# Designing a nanobody against a Methylobacter helix-turn-helix protein

The target is a helix-turn-helix domain-containing protein from Methylobacter sp. BBA5.1.

Target sequence: MSDIAPTSVAFPVNGTEKLAAKKYIVRLSKEERNDLEGLVRRGKAVAYKRLHAEILLKADVSPLGGQWTDRQISEAFGISTRTVERVRQRLVEKGLEAALERAKQQ

Starting nanobody, numbered sequentially like the target: QVQLVESGGGLVQAGGSLRLSCAASGSISDILVMGWYRQAPGKQRELVATIFFEGDIEYADSVKGRFTISRDNAKNTVYLQMNSLKPEDTAVYYCRHLIDRSSRLHGYWGQGTQVTVSS

The predicted pose of the binder on its target:
């Protein structure tokens, strides 16, 4: 029998289990997911935009998303976890178009 | 197919330097990311340095200021200059490239080159 999942996540104290504290959660709408999948499948966009789209599709925590960790994404594409976090941050803070652009180096 | 071949590893004393090279050959169209990973015995593989085709560079915090990544695009070759080496830099170093082939992103790994830093 399937159990009902808890409505909230417990935050255990150190010495037991830690829940991952992850900033900038990517949760794609159906429209956003369709846009990103189309961008990747068509193959016409410049490569870094297709890379950013792949990052978002992997990071998406929704049921249809990849639900990958930043480390898994980093190894799959040969990029830093900082870059992965920046792409997630830009989606959350500035939306899909901004996330598909390259972040400027500081 | 694409092949990545690393060279330049070896045994070196702490404080010394090594220069790694990774040459890419085969059906190469566009290399988007070039970089280096390393794996010490019993540890997870970790990113060391990356360079994007358009020039952006990122380093792991543990190597920043000591390692320098560079490339020669005409030769499809990426380099890692490793200075001020420490025993904790001992690992197999892997070349890692992300290549755009037929409008799809493909990741390739080299076979690895051993770097051993003695105290």
């Amino acid at each position: 029998m399937s159990d009902i999942a808890p409505t909230s996540v417990a935050f255990p104290v150190n010495g037991t289990e830690k829940l991952a504290a992850k900033k900038y959660i990517v949760r794609l709408s159906k429209e956003e997911r369709n846009d990103l999948e189309g961008l990747v499948r068509r193959g016409k966009a410049v490569a870094y935009k297709r890379l950013h789209a792949e990052i978002l599709l992997k990071a998406d925590v929704s049921p249809l998303g990849g639900q990958w960790t930043d480390r898994q994404i980093s190894e799959a594409f040969g990029i830093s976890t900082r870059t992965v976090e920046r792409v997630r941050q830009r989606l959350v803070e500035k939306g899909l178009e901004a996330a598909l652009e390259r972040a400027k180096q500081q | 197919q694409v092949q990545l071949v690393e060279s330049g590893g070896g045994l070196v004393q702490a404080g010394g330097s090594l220069r790694l090279s990774c040459a890419a050959s085969g059906s190469i169209s566009d290399i988007l990311v070039m970089g280096w990973y390393r794996q010490a015995p019993g540890k997870q593989r970790e990113l060391v340095a990356t360079i994007f085709f358009e020039g952006d560079i990122e380093y792991a915090d543990s190597v920043k200021g000591r390692f320098t990544i560079s490339r020669d695009n005409a030769k499809n070759t990426v380099y890692l200059q490793m200075n001020s080496l420490k025993p904790e830099d001992t690992a197999v170093y892997y070349c890692r490239h992300l290549i755009d082939r037929s409008s799809r992103l493909h990741g390739y790994w080299g076979q690895g080159t051993q770097v051993t830093v003695s105290s």

All structures and effects on binding described here are computed predictions, not measurements.

## The acidic side chains of CDR2

The first mutant, E54D, shortens the binder's Glu54, which lies against target Arg102 and forms a salt bridge with it. The result is a large predicted gain, and this mutant becomes the template. Asp54 keeps the salt bridge without the packing, while binder Phe53 now meets target Tyr48 and binder Trp109 meets target Glu75. The shorter acid may let the loop settle closer while preserving the charge pair.

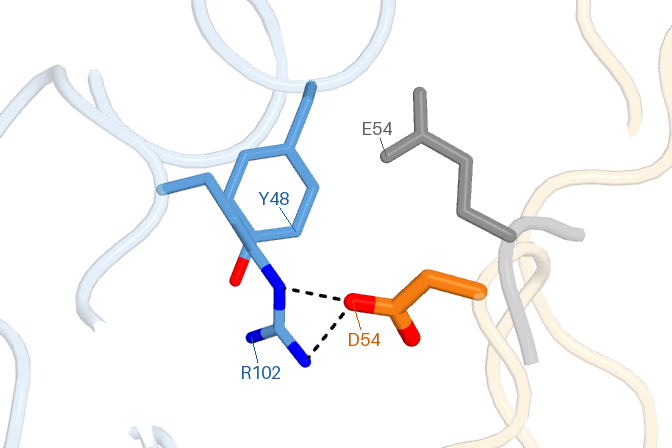
E54D near target Tyr48 and Arg102, with the old side chain in gray, the new one in orange and target residues in blue. Dashes in these pictures mark polar contacts in a single prediction; the discussion ignores those that don't recur across predictions.

E58L replaces an acid that hydrogen bonds to target Ser80 and Thr83 and pairs with target Arg86. The mutant is predicted to bind far more weakly. Leu58 only grazes target Ser74 and Ile79, the binder shifts, and its framework residue Tyr37 loses several contacts. A hydrocarbon side chain offers neither charge nor hydrogen bonds, which probably explains the loss.

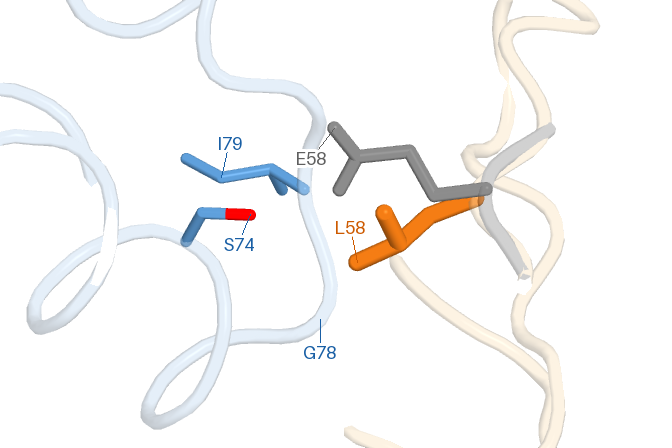
E58L with target Ser74, Gly78 and Ile79, the old binder overlaid on the new pose.

## CDR3, CDR1 and the body of CDR2

In CDR3, R104Y changes an arginine that only brushes target Arg41 and Arg50. It is expected to hurt greatly, and no reliable binding pose emerges. Such light contacts do not explain so large an effect.

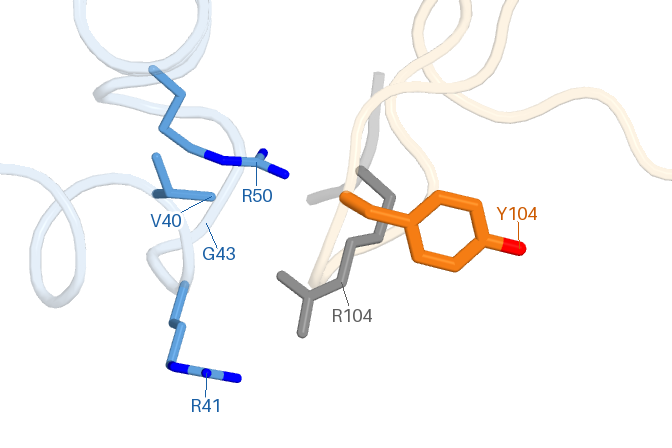
R104Y near target Val40, Arg41, Gly43 and Arg50.

L32V/F52A trims two hydrophobic residues: Leu32 in CDR1, which rests on target Ala47, Tyr48 and Leu51, and Phe52 in CDR2, which rests on target Ile79. The pair brings a large predicted loss. Val32 hardly reaches its three partners, and Ala52 makes no lasting contact. Reduced hydrophobic packing is the likely cause, though the blame cannot be divided between the mutations.

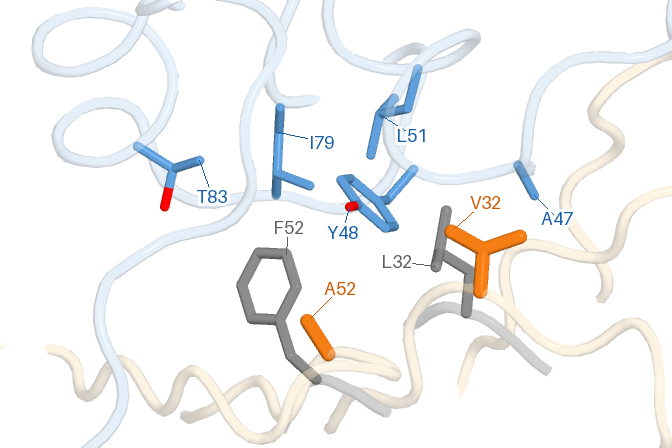
L32V/F52A with target Ala47, Tyr48, Leu51, Ile79 and Thr83.

E58I returns to the glutamate that engages target Ser80, Thr83 and Arg86. This mutant is a much poorer predicted binder and has no dependable pose. Isoleucine, like leucine, cannot supply the polar interactions that this patch appears to need.

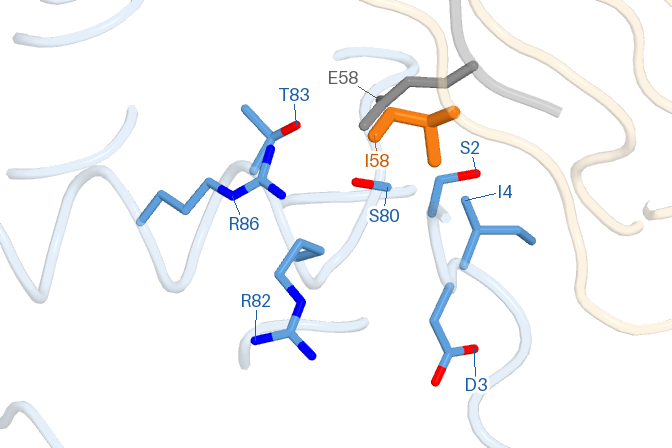
E58I near target Ser80, Arg82, Thr83 and Arg86.

D30E/Y59F alters Asp30 in CDR1, which has no consistent target contact, and Tyr59 in CDR2, which skims target Arg82. Together they are predicted to boost binding, and both enter the template. Glu30 lightly touches target Ala47, and the backbone of Phe59 hydrogen bonds to Arg82, while some framework contacts with target Arg71 and Glu75 disappear. The new bond may contribute, but neither mutation is tested alone.

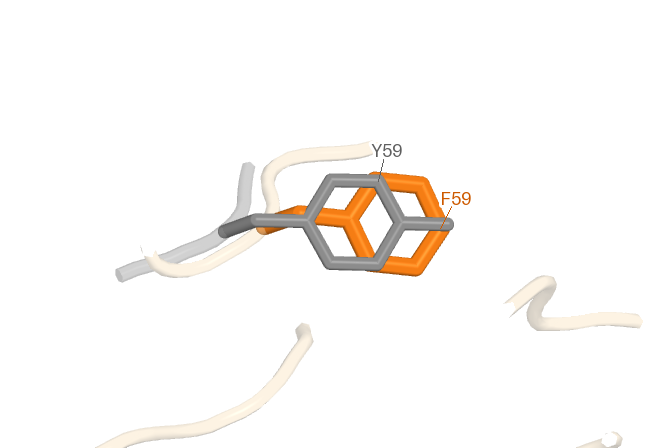
The Y59F site, with no target residue near enough to be drawn.

F52M/F53P exchanges two CDR2 rings, Phe52 against target Ile79 and Arg102, and Phe53 against target Tyr48. Predicted binding is essentially unchanged, so the template stays. Met52 just reaches target Leu51, and Pro53 holds no contact. Binder Asp56 gains a salt bridge to target Arg86, which may help offset the lost packing.

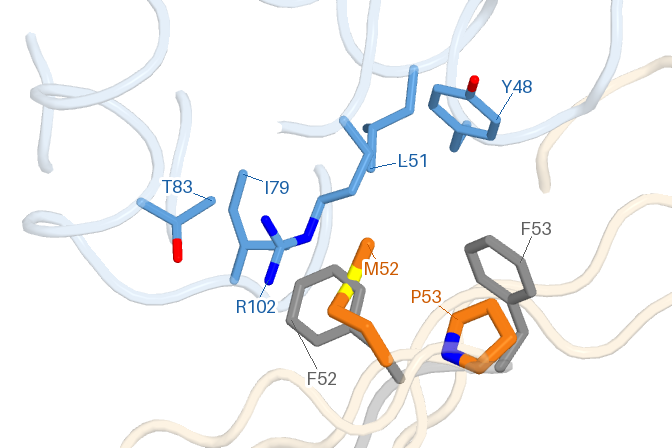
F52M/F53P with target Tyr48, Leu51, Ile79, Thr83 and Arg102.

T50K places a long, positive side chain where Thr50 of CDR2 sits at the edge of contact with target Gly78. It is predicted to diminish binding sharply, leaving no trustworthy pose. Lysine may be too long for the site, or unwelcome on an arginine-rich surface, but the contacts cannot settle this.

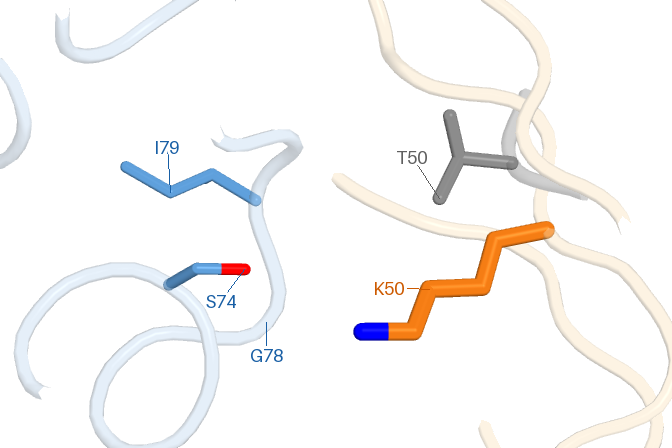
T50K near target Ser74, Gly78 and Ile79.

## The rings facing target Tyr48 and Arg102

F53Y adds a hydroxyl to the binder ring lying against target Tyr48. The outcome is a predicted loss. Tyr53 retains that contact and reaches target Arg102, but binder Phe52 leaves Arg102 and binder Phe59 loses its backbone bond to target Arg82. The hydroxyl seems to rearrange the loop at a net cost.

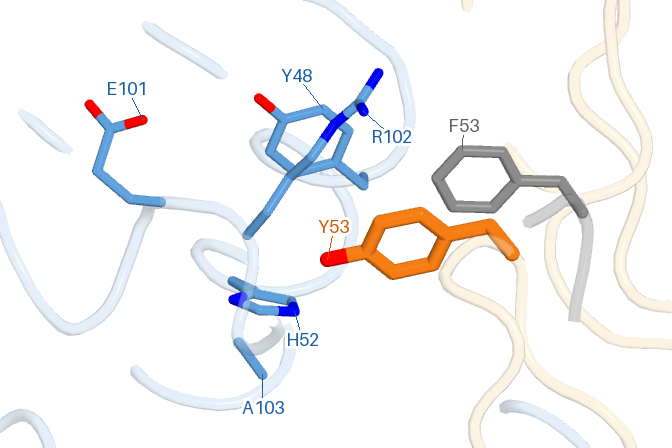
F53Y with target Tyr48, His52 and Arg102.

V33T/F53Y combines that same change opposite target Tyr48 with one at Val33 in CDR1, which packs against target Ile79. It is predicted to bind more weakly than the template. Thr33 touches target Gly78 and Ile79, and Tyr53 adds a hydrogen bond to target His52, but binder Phe52 again loses target Arg102. Since F53Y is unfavorable alone, the result says little about Thr33. It does show that an extra hydrogen bond need not improve a design.

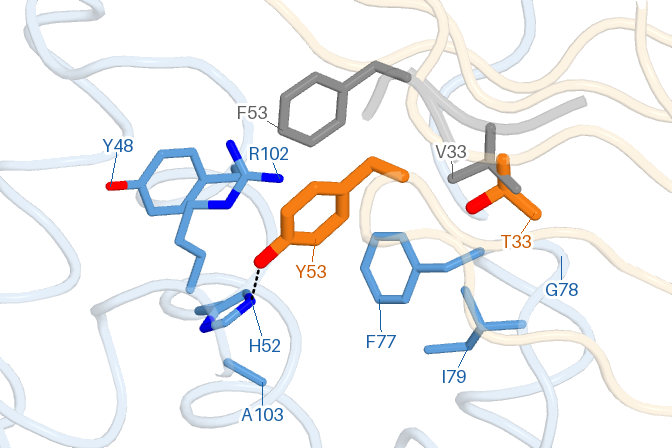
V33T/F53Y with target Tyr48, His52, Gly78, Ile79 and Arg102.

## The patches around target Leu51 and Ser80

L32F enlarges the binder leucine nestled against target Ala47, Tyr48 and Leu51. A large predicted loss follows, with no credible pose. The rigid ring is probably too bulky for the space that leucine fills.

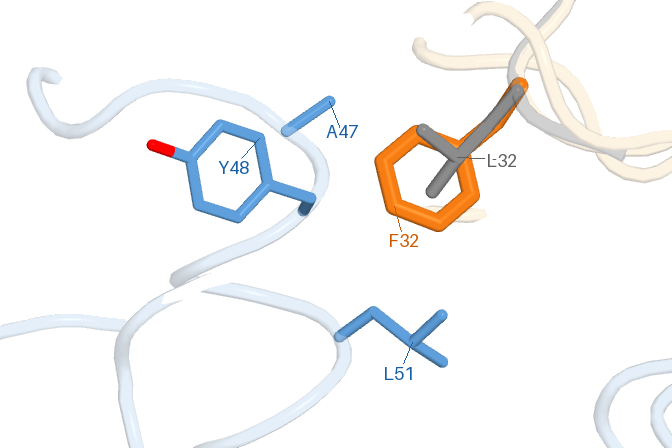
L32F overlaid on the template's pose, with target Ala47, Tyr48 and Leu51.

E58D shortens the acid that bonds to target Ser80, Thr83 and Arg86. It is a better predicted binder and becomes the template. Asp58 keeps all three interactions, packs against Ser80 and adds a salt bridge to target Arg82. Binder Phe52 also gains contact with target Leu51 and Thr83. Taken with the leucine and isoleucine mutants, this suggests that position 58 needs a carboxylate and that the shorter one fits better.

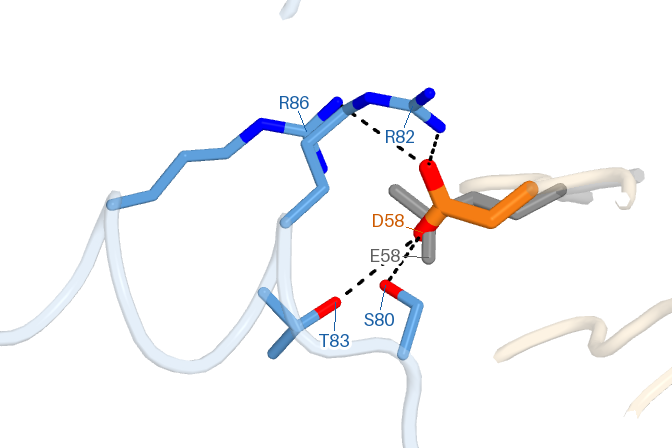
E58D with target Ser80, Arg82, Thr83 and Arg86.

L105F swaps in a ring for the CDR3 leucine that leans on target Leu51. It is expected to hurt. Phe105 spreads across target Ala47, Arg50 and Leu51, while binder Phe52 loses its hold on Leu51. The larger side chain may win its contacts by displacing another part of the binder.

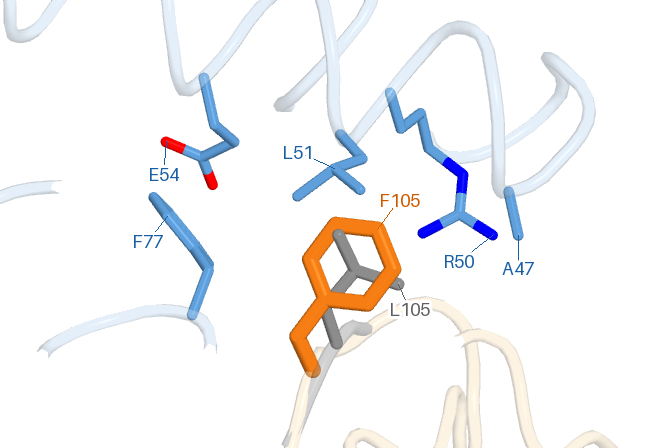
L105F with target Ala47, Arg50, Leu51, Glu54 and Phe77.

L32I/D54E changes the leucine on target Ala47, Tyr48 and Leu51, and restores the longer acid at the salt bridge to target Arg102. The combination is predicted to diminish binding. Ile32 keeps only Ala47, and although Glu54 still pairs with Arg102, binder Phe52 loses target Leu51, Ile79 and Arg102. Both mutations could contribute: isoleucine covers less of its patch, and glutamate was the poorer choice at position 54 earlier.

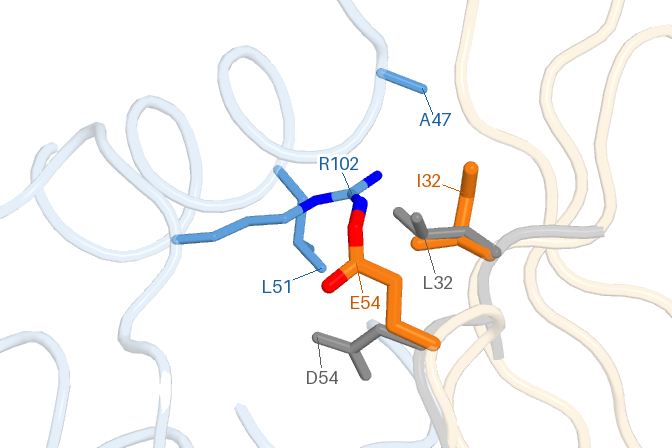
L32I/D54E with target Ala47, Leu51 and Arg102, the old binder overlaid on the new pose.

L32F is now made on the template carrying Asp58, where Leu32 still contacts target Ala47, Tyr48 and Leu51. It is again a far poorer predicted binder, with no well-defined pose. Seeing this in two backgrounds supports the idea of a size limit here.

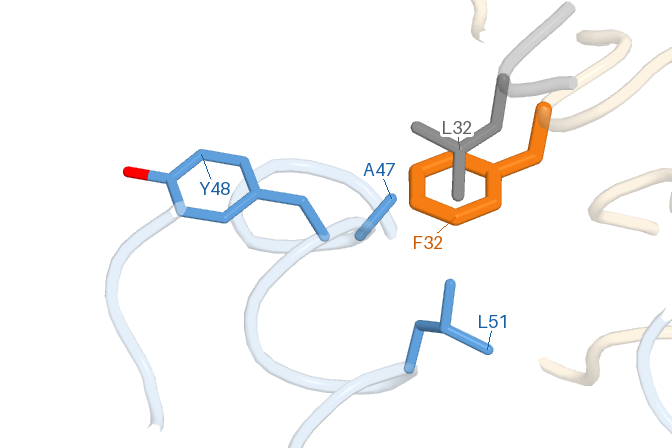
L32F with target Ala47, Tyr48 and Leu51.

## The base of CDR3

R96W replaces an arginine that hydrogen bonds to the backbone of target Glu75 and Ala76 and lies against target Gly78. The predicted loss is large. Trp96 packs against target Phe77 and Gly78 but makes neither hydrogen bond, and binder Phe52 loses target Leu51. Arginine is well suited to the free carbonyls at a helix end, and aromatic packing apparently cannot replace that interaction.

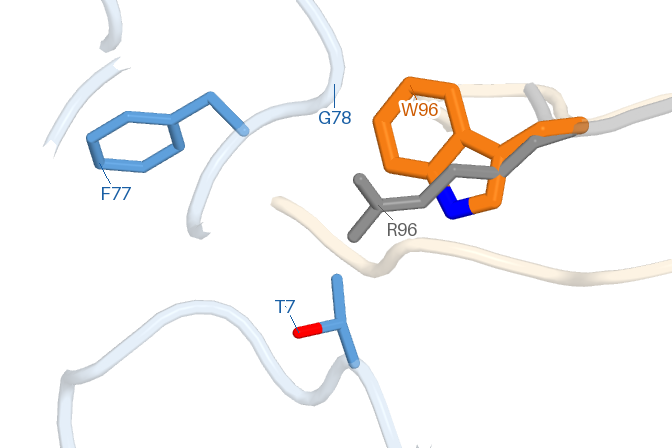
R96W with target Phe77 and Gly78, the old binder overlaid on the new pose.

## The whole interface

The best design is D30E/E54D/E58D/Y59F. It has a confidently modelled interface and is predicted to bind much more tightly than the starting nanobody.

Final sequence: QVQLVESGGGLVQAGGSLRLSCAASGSISEILVMGWYRQAPGKQRELVATIFFDGDIDFADSVKGRFTISRDNAKNTVYLQMNSLKPEDTAVYYCRHLIDRSSRLHGYWGQGTQVTVSS

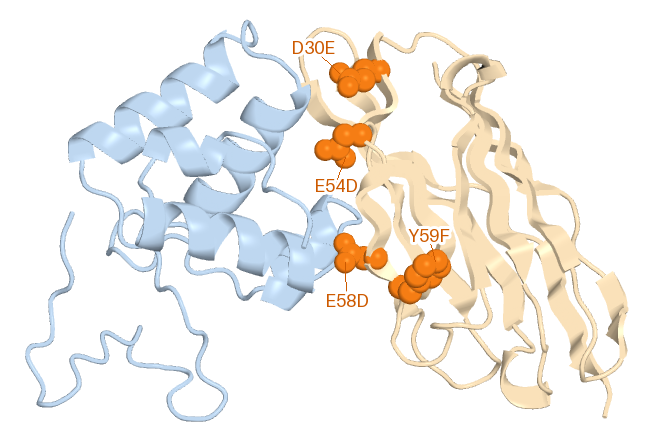
The final complex, with the target in pale blue, the binder in pale orange and the side chains that differ from the start as orange spheres.

The predictions favor short acids in CDR2 facing the target's arginines. Binder Asp54 pairs with target Arg102, Asp56 with Arg86 and Arg102, and Asp58 with Arg82 and Arg86 while also hydrogen bonding to Ser80 and Thr83. In CDR3, they favor keeping Arg96 against the target backbone at Glu75 and Ala76. Binder Asp100 and Ser103 add polar contacts with target Arg50, though neither is tested by mutation.

The target's hydrophobic surface, formed by Ala47, Tyr48, Leu51, Phe77 and Ile79, appears to reward fit over size. The predictions favor leucine at binder positions 32 and 105, supported by Val33, Leu98, Phe52 and Phe53, although the two rings can be exchanged together for methionine and proline with little predicted change. They argue against aliphatic residues at 58, phenylalanine at 32 or 105, tryptophan at 96 and tyrosine at 53. They also disfavor lysine at 50 and tyrosine at 104, even though the original residues there scarcely touch the target.